User: A phenylalanine sits on a helix in the middle of this site, on an immunity protein from Enterobacterales. I have a nanobody to go with it.

Target: MINFKEMIERESVENILLYLAPLRSFPDIDNMFVRYKFEIIEKGLLYPAYANLLKGGMFIEDEKGHTRKGPNWKEPEFVTKKKYGIE

Starting nanobody, numbered sequentially: DVQLVESGGGSVQAGGSLRLSCAASGKTSNIKLLGWFRQAPGKEREGVAAGLRYSDVTYYADSVKGRFTVSLDNAENTVYLQMNSLKPEDTALYYCAAYELIRIRGASLRSKWYWGQGTQVTVSS

Computed backbone of the complex, before any changes:
């Protein structure tokens, strides 16, 4: 079982997005930050981080607006190391 | 295009209670979160409590957990803050806040906060 609380508290916004944005809708990720690290929502930091990753080619958006891995996407280290219960 | 009107502030002795209310009006369909921030003199504005609309997900600052309760009336677009066991440290200007998540240009999203004028809460020892 993935410990999203620990993950969101400990990892950078950018690395969390690299893991989650291809897997979950942006509103769902936003709700997770409300729950586990409200300061990111309070300071309006989530969408700008996403937009920068999109501009940098880490993500692409399909014709329905769903986020997919882009040509410059790289798996974050915490995923490769299977931290927080990631398999 | 969202208007926020706070009420319920005032002065109270330490240990007392106050209940704040805030009604949201205007283009509220994309408001996903309603809540409360506060700013004491010489300090940065800080989040106090917030709730997601149509959900049980809430946020509370550590300094207010167990003493303050946020609640939402989604039908009336209204958020409340029940403040119990008040301390002098809770003295601040309290702002109602609304968080909008907007879909623009295809599926792209943007976020925006709206703010009320604030209502003063003063707790004397």
């Amino acid at each position: 079982m993935i410990n999203f609380k620990e993950m969101i508290e400990r990892e950078s916004v950018e690395n969390i997005l690299l893991y989650l944005a291809p897997l979950r809708s942006f509103p769902d990720i936003d709700n997770m930050f409300v729950r586990y690290k409200f300061e990111i929502i309070e300071k309006g930091l989530l969408y700008p981080a996403y937009a920068n990753l999109l501009k940098g080619g880490m993500f692409i958006e399909d014709e329905k607006g769903h986020t997919r891995k882009g040509p410059n996407w790289k798996e974050p280290e915490f995923v490769t190391k299977k931290k927080y219960g990631i398999e | 295009d969202v208007q926020l009107v706070e009420s319920g502030g005032g002065s109270v002795q330490a240990g007392g209670s106050l209940r704040l209310s805030c009604a949201a009006s205007g283009k509220t369909s994309n408001i996903k979160l309603l809540g409360w921030f506060r700013q004491a003199p010489g300090k940065e504005r800080e989040g106090v409590a917030a709730g997601l609309r149509y959900s049980d997900v809430t946020y509370y600052a550590d300094s207010v957990k167990g003493r303050f309760t946020v609640s939402l009336d989604n039908a009336e677009n209204t958020v409340y803050l029940q403040m119990n066991s008040l301390k002098p440290e809770d003295t601040a200007l309290y702002y109602c806040a609304a968080y909008e998540l907007i879909r623009i240009r295809g599926a792209s999203l943007r976020s925006k906060w709206y703010w009320g004028q604030g209502t003063q809460v003063t707790v004397s020892s």

What does the site look like?

Model: That residue is the target's F38, flanked by hydrophobic V34 and I41. The site also includes charged D30, R35 and E42, and aromatic F26 and Y47. All structures and outcomes here come from computation, not measurement. Each step mutates the nanobody and is compared with the baseline, the best design so far.

User: First, A107P/L109N in CDR3. A107 grazes target G65, while L109 rests on target F26, P27 and Y47, with a backbone hydrogen bond to Y47.

Model: The pair comes out behind in the prediction, with no reliable pose. Polar asparagine may suit that hydrophobic patch poorly, or proline may strain the loop.

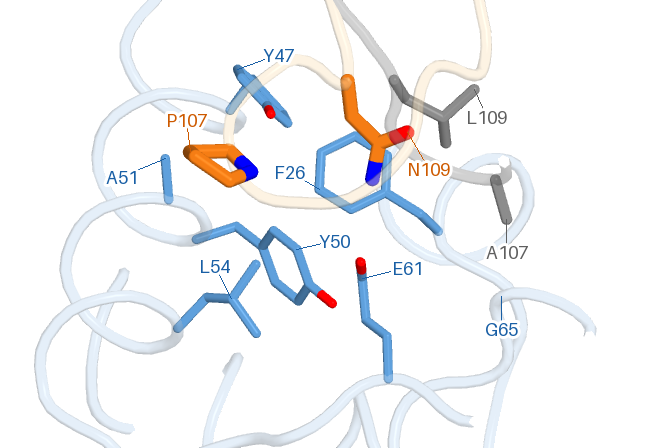
A107P/L109N overlaid on the earlier pose near target F26, Y47 and G65, with old side chains gray, new ones orange and target residues blue. These views use one predicted model apiece and draw its polar contacts as dashes; the text counts only contacts that most of the models share.

User: What about L33V? This CDR1 leucine touches target V34 and F38.

Model: Computed binding goes down, and the model cannot place the nanobody with confidence. Valine is probably too short to reach as leucine does.

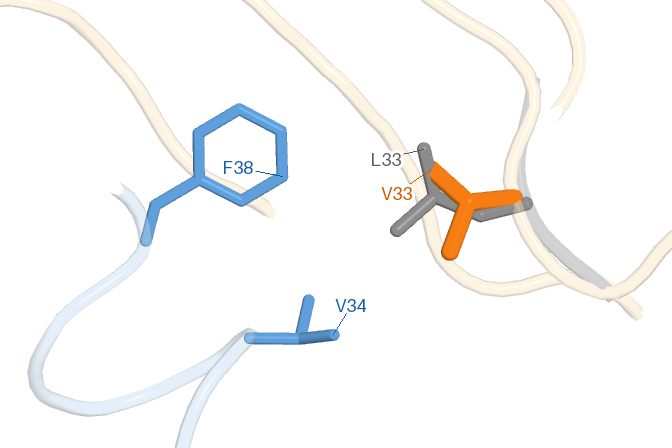
L33V beside target V34 and F38.

User: And V57I/R105P? V57 in CDR2 leans on target R35, and R105 in CDR3 has no lasting contact.

Model: The prediction hardly moves, so the baseline stays. Isoleucine keeps the R35 contact and proline has no steady partner, so the interface seems little altered.

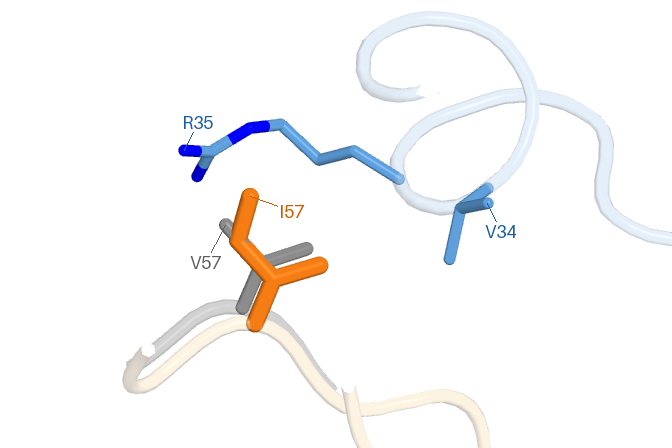
V57I beside target V34 and R35.

User: Next is L33I/Y99V. L33 meets target V34 and F38; Y99 in CDR3 hydrogen-bonds to target D30 and lies against D30 and I41.

Model: This is a much poorer predicted binder, without a dependable pose. Valine cannot make that hydrogen bond and isoleucine branches differently from leucine, so either could be responsible.

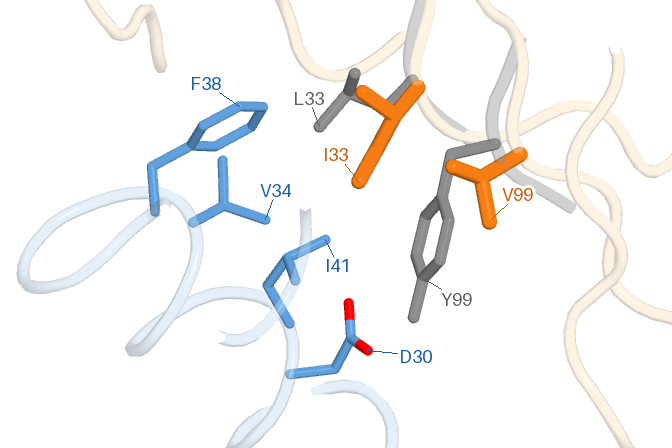
L33I/Y99V overlaid on the earlier pose near target D30, V34, F38 and I41.

User: L52S/W113S? L52 in CDR2 touches target N31 and V34. W113 in CDR3 covers target F38, I41 and E42 and hydrogen-bonds to the I41 backbone.

Model: It underperforms in silico, and its placement is uncertain. Both serines give up hydrophobic surface, which is the likely cost.

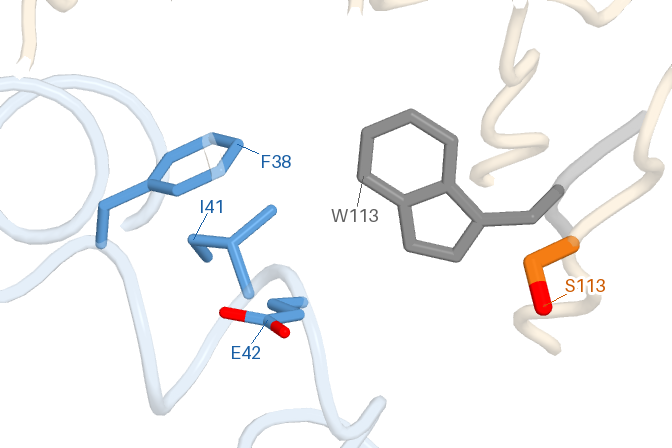
W113S beside target F38, I41 and E42.

User: K32Y/L33Q? K32 in CDR1 forms a salt bridge with target D30 and a hydrogen bond with N31, while L33 contacts target V34 and F38.

Model: The modelled interaction gets far weaker, and no clear pose emerges. Losing the positive charge and putting an amide against hydrophobic residues could both contribute.

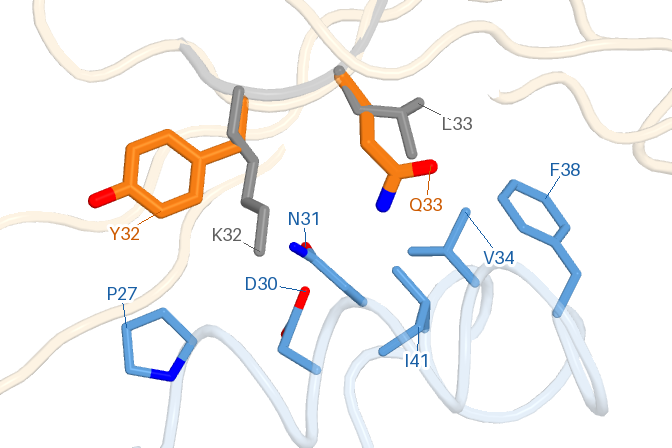
K32Y/L33Q overlaid on the earlier pose near target D30, N31, V34 and F38.

User: How about A50G/V57D, both in CDR2? A50 touches target F38, and V57 target R35.

Model: Computed binding drops, with no trustworthy pose. Aspartate might look like a partner for arginine, but the spot may favor nonpolar contact. Glycine also removes the methyl group that meets F38.

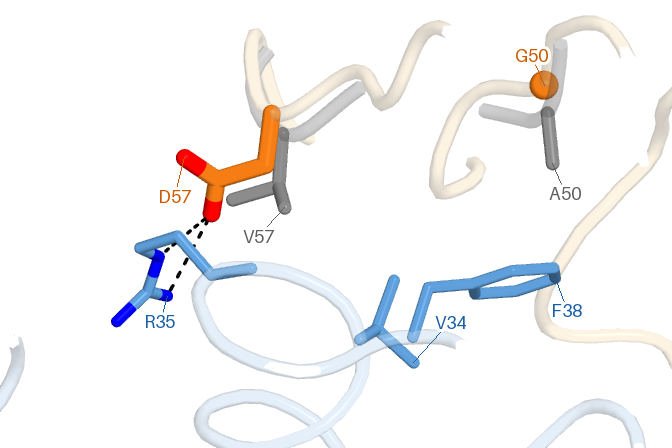
A50G/V57D beside target V34, R35 and F38.

User: L33F/A107T? L33 sits against target V34 and F38, and A107 brushes target G65.

Model: It falls far behind in the prediction, and the pose is unresolved. Threonine's share is unknown, but every step replacing L33 has lost ground, suggesting that leucine's shape matters.

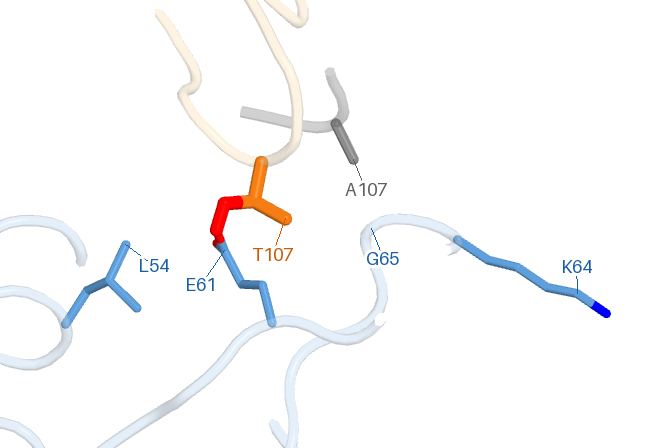
A107T near target E61 and G65.

User: L101F/L109I, in CDR3? Both leucines touch target F26 and P27; L101 also reaches D30, and L109 reaches Y47.

Model: The result is a poorer predicted binder with no settled pose. Both remain hydrophobic, so shape is the likelier problem, at either position.

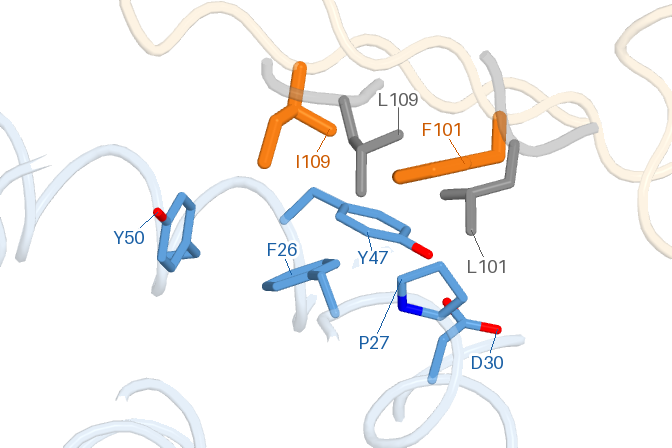
L101F/L109I beside target F26, P27, D30 and Y47.

User: V57D/R110P? V57 rests on target R35, and R110 in CDR3 only skims target Y47.

Model: It underperforms badly in silico, with no credible placement. Aspartate at 57 has now appeared in two losing pairs, though proline could also distort CDR3.

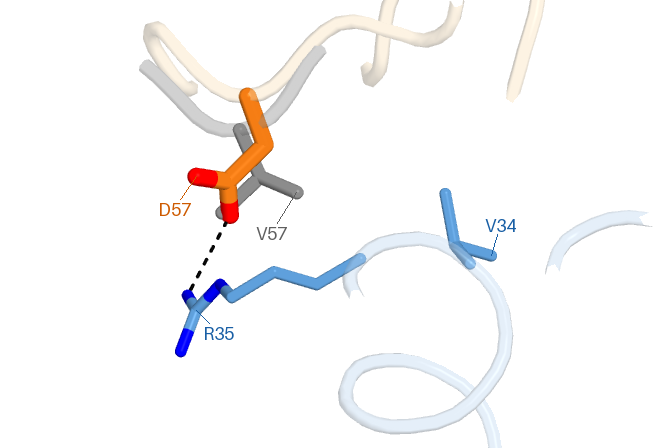
V57D beside target V34 and R35.

User: L109F alone? The leucine contacts target F26, P27 and Y47, with its backbone bond to Y47.

Model: Computed binding goes up sharply, and this becomes the baseline. F109 lies against target F26 and P27, while nanobody I104 picks up the contact with Y47. A broad ring plausibly fills this aromatic patch better than the smaller side chains tried.

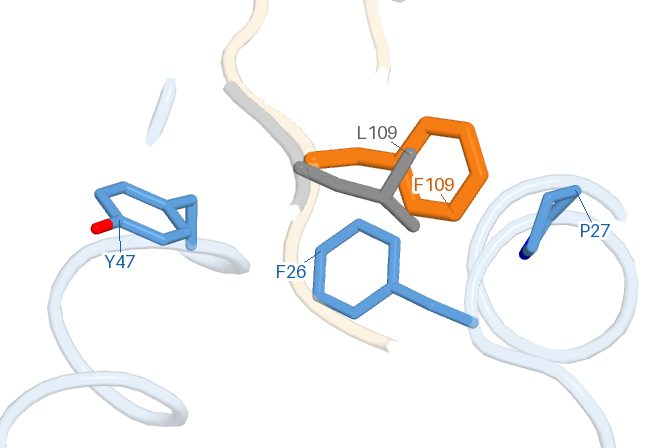
L109F beside target F26, P27 and Y47.

User: On that baseline, L52F? The leucine meets target N31 and V34.

Model: The modelled interaction gets much weaker. Phenylalanine touches the same residues, but nanobody L33 loses target F38. The bulky ring may push its neighbors out of place.

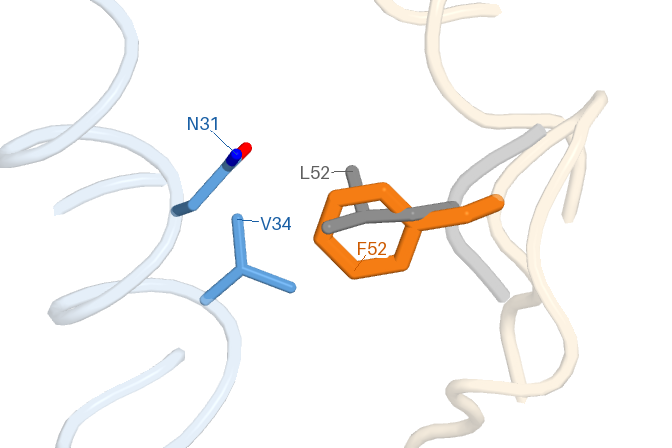
L52F beside target N31 and V34.

User: Y59F? This CDR2 tyrosine lies against target F38.

Model: Predicted binding is essentially unchanged, and the mutation is not kept. The ring still meets F38, so the hydroxyl seems dispensable in this pose.

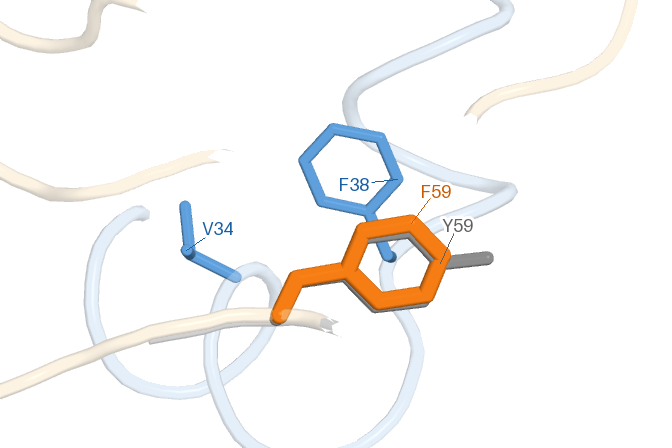
Y59F beside target V34 and F38.

User: S108G? The CDR3 serine hydrogen-bonds to target E61.

Model: It comes out level in the prediction, leaving the baseline as it is. Glycine only grazes target Y47, Y50 and E61, so that bond apparently adds little.

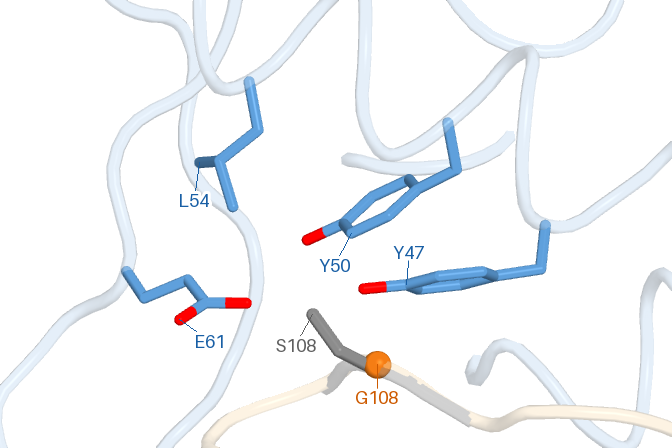
S108G near target Y47, Y50 and E61.

User: Y99A/A107L? Y99 bonds to target D30 and touches I41. A107 now rests on target E61, with backbone hydrogen bonds to E61 and G65.

Model: Computed binding falls steeply. A99 has no stable contact, and L107 keeps the G65 bond and touches target H66 but loses E61. Nanobody W113 also loses target F38 and its bonds to the I41 and E42 backbones. Removing tyrosine may unsettle that region, though leucine could contribute.

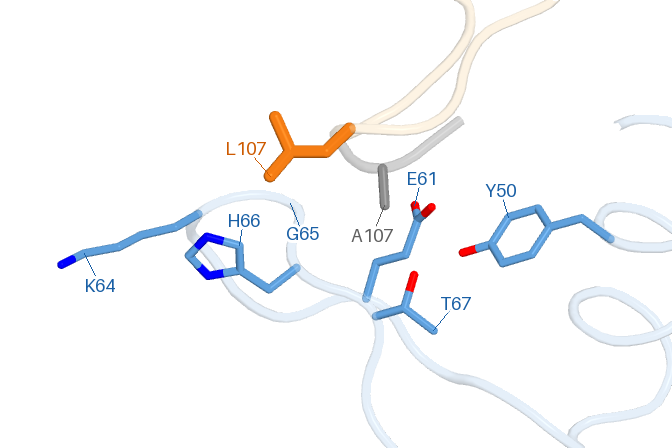
A107L near target E61, G65 and H66.

User: L101I/K112R? L101 touches target F26, P27 and D30, while K112 in CDR3 has no regular partner.

Model: This outperforms the baseline in silico and replaces it. The pose shifts: I101 keeps only D30, and R112 still has no steady contact. Nanobody Y59 and R105 gain hydrogen bonds to the backbones of target V34 and D62, while nanobody L33, A50 and L52 lose contacts. The gain may come from this reseating, but neither mutation can be credited alone.

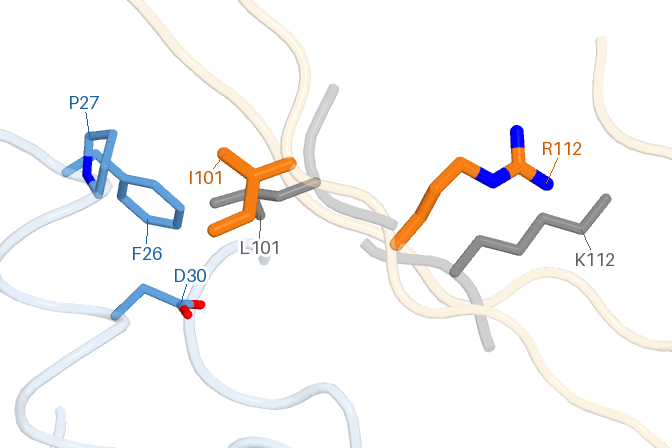
L101I/K112R with target F26, P27 and D30.

User: Y59L/I101L? Y59 now touches target V34 and F38 and bonds to the V34 backbone; I101 touches target D30.

Model: It is a far poorer predicted binder. The pose moves again, and L101 regains target F26 and P27. L59 keeps only F38, and nanobody G47 and R105 lose hydrogen bonds to the target. Since phenylalanine was tolerated earlier, 59 may need a ring, but the reversion at 101 clouds that inference.

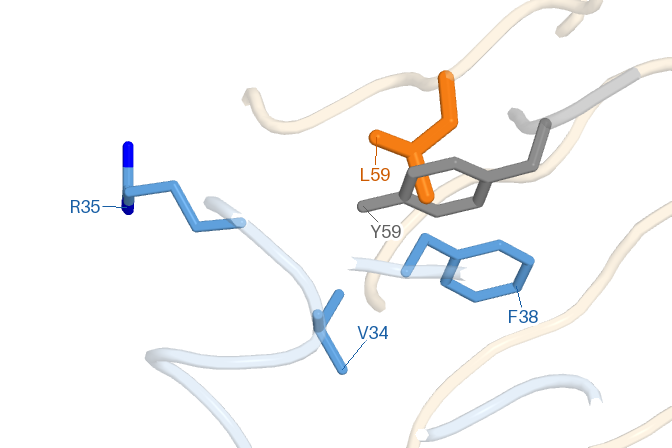
Y59L beside target V34, R35 and F38.

User: L52V/Y99R? L52 has no steady contact at this point, and Y99 still bonds to target D30 and touches I41.

Model: The pair comes out ahead in the prediction and becomes the baseline. In a shifted pose, V52 meets target V34, and R99 forms a salt bridge with D30 while lying against I41. Nanobody K32 gives up its bonds to target D30 and N31, and nanobody L33 trades target F38 for V34, leaving F37 and A50 of the nanobody to take up F38. Arginine offers both charge and a long nonpolar stem, which may suit this spot, though valine could share the credit.

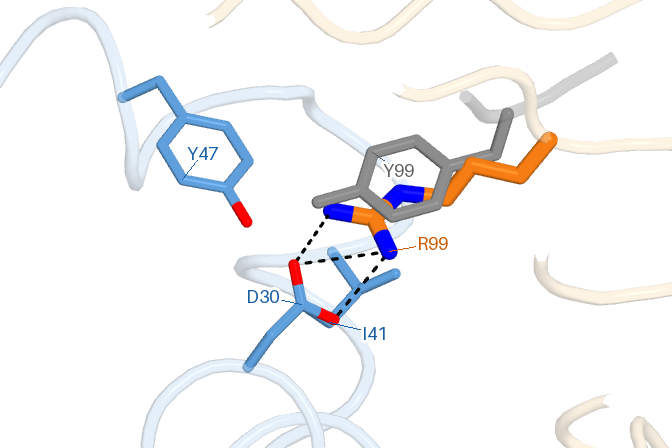
Y99R beside target D30, I41 and Y47.

User: A50P? The alanine is back against target F38.

Model: The modelled interaction weakens greatly, and no convincing pose remains. Proline lacks a backbone NH and may disrupt the strand that presents this surface to F38.

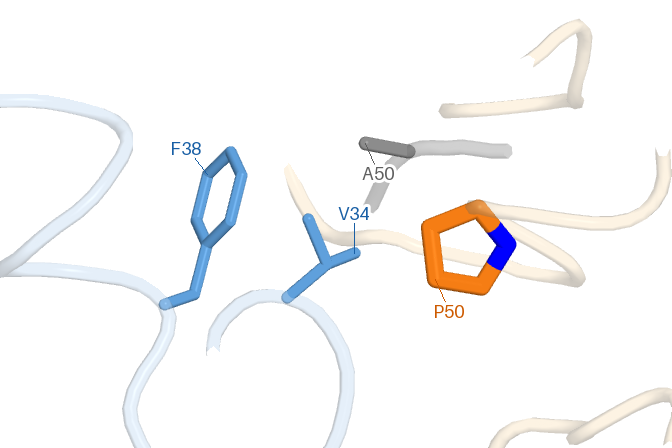
A50P beside target V34 and F38.

User: Which design is best overall?

Model: The one carrying L52V/Y99R/L101I/L109F/K112R. It is a far better predicted binder than the start, and its interface is modelled with confidence.

Final nanobody: DVQLVESGGGSVQAGGSLRLSCAASGKTSNIKLLGWFRQAPGKEREGVAAGVRYSDVTYYADSVKGRFTVSLDNAENTVYLQMNSLKPEDTALYYCAAREIIRIRGASFRSRWYWGQGTQVTVSS

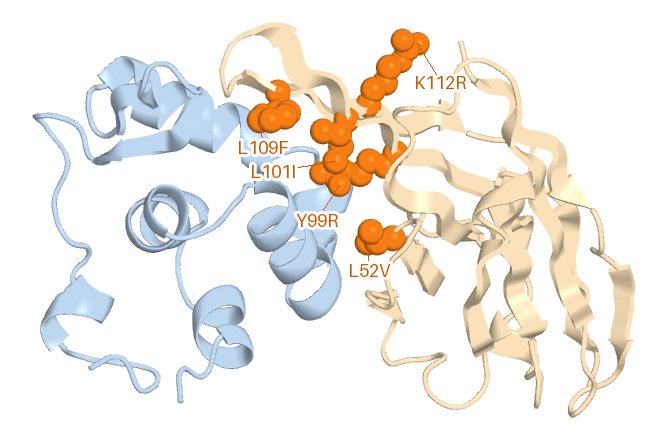
The final complex, with the target pale blue, the nanobody pale orange and side chains that differ from the start as orange spheres.

User: So what does this target want?

Model: The predictions favor a hydrophobic cradle for target F38, built from nanobody F37, a small A50, a ring at 59 and W113, which also bonds to the target's I41 and E42 backbones. Along target N31, V34 and R35, they favor aliphatic side chains: leucine at 33, valine or leucine at 52, and valine or isoleucine at 57.

Target D30 and I41 appear to suit a long hydrogen-bond donor at 99, arginine in the best design. The target's F26 and Y47 patch favors phenylalanine at 109, the clearest single gain, with nanobody I101 alongside.

The predictions argue against shortening 33 to valine, a bulky ring at 52 and proline at 50. With less certainty, because these came in pairs, they also disfavor other replacements at 33, aspartate at 57, and small residues at 99 or 113.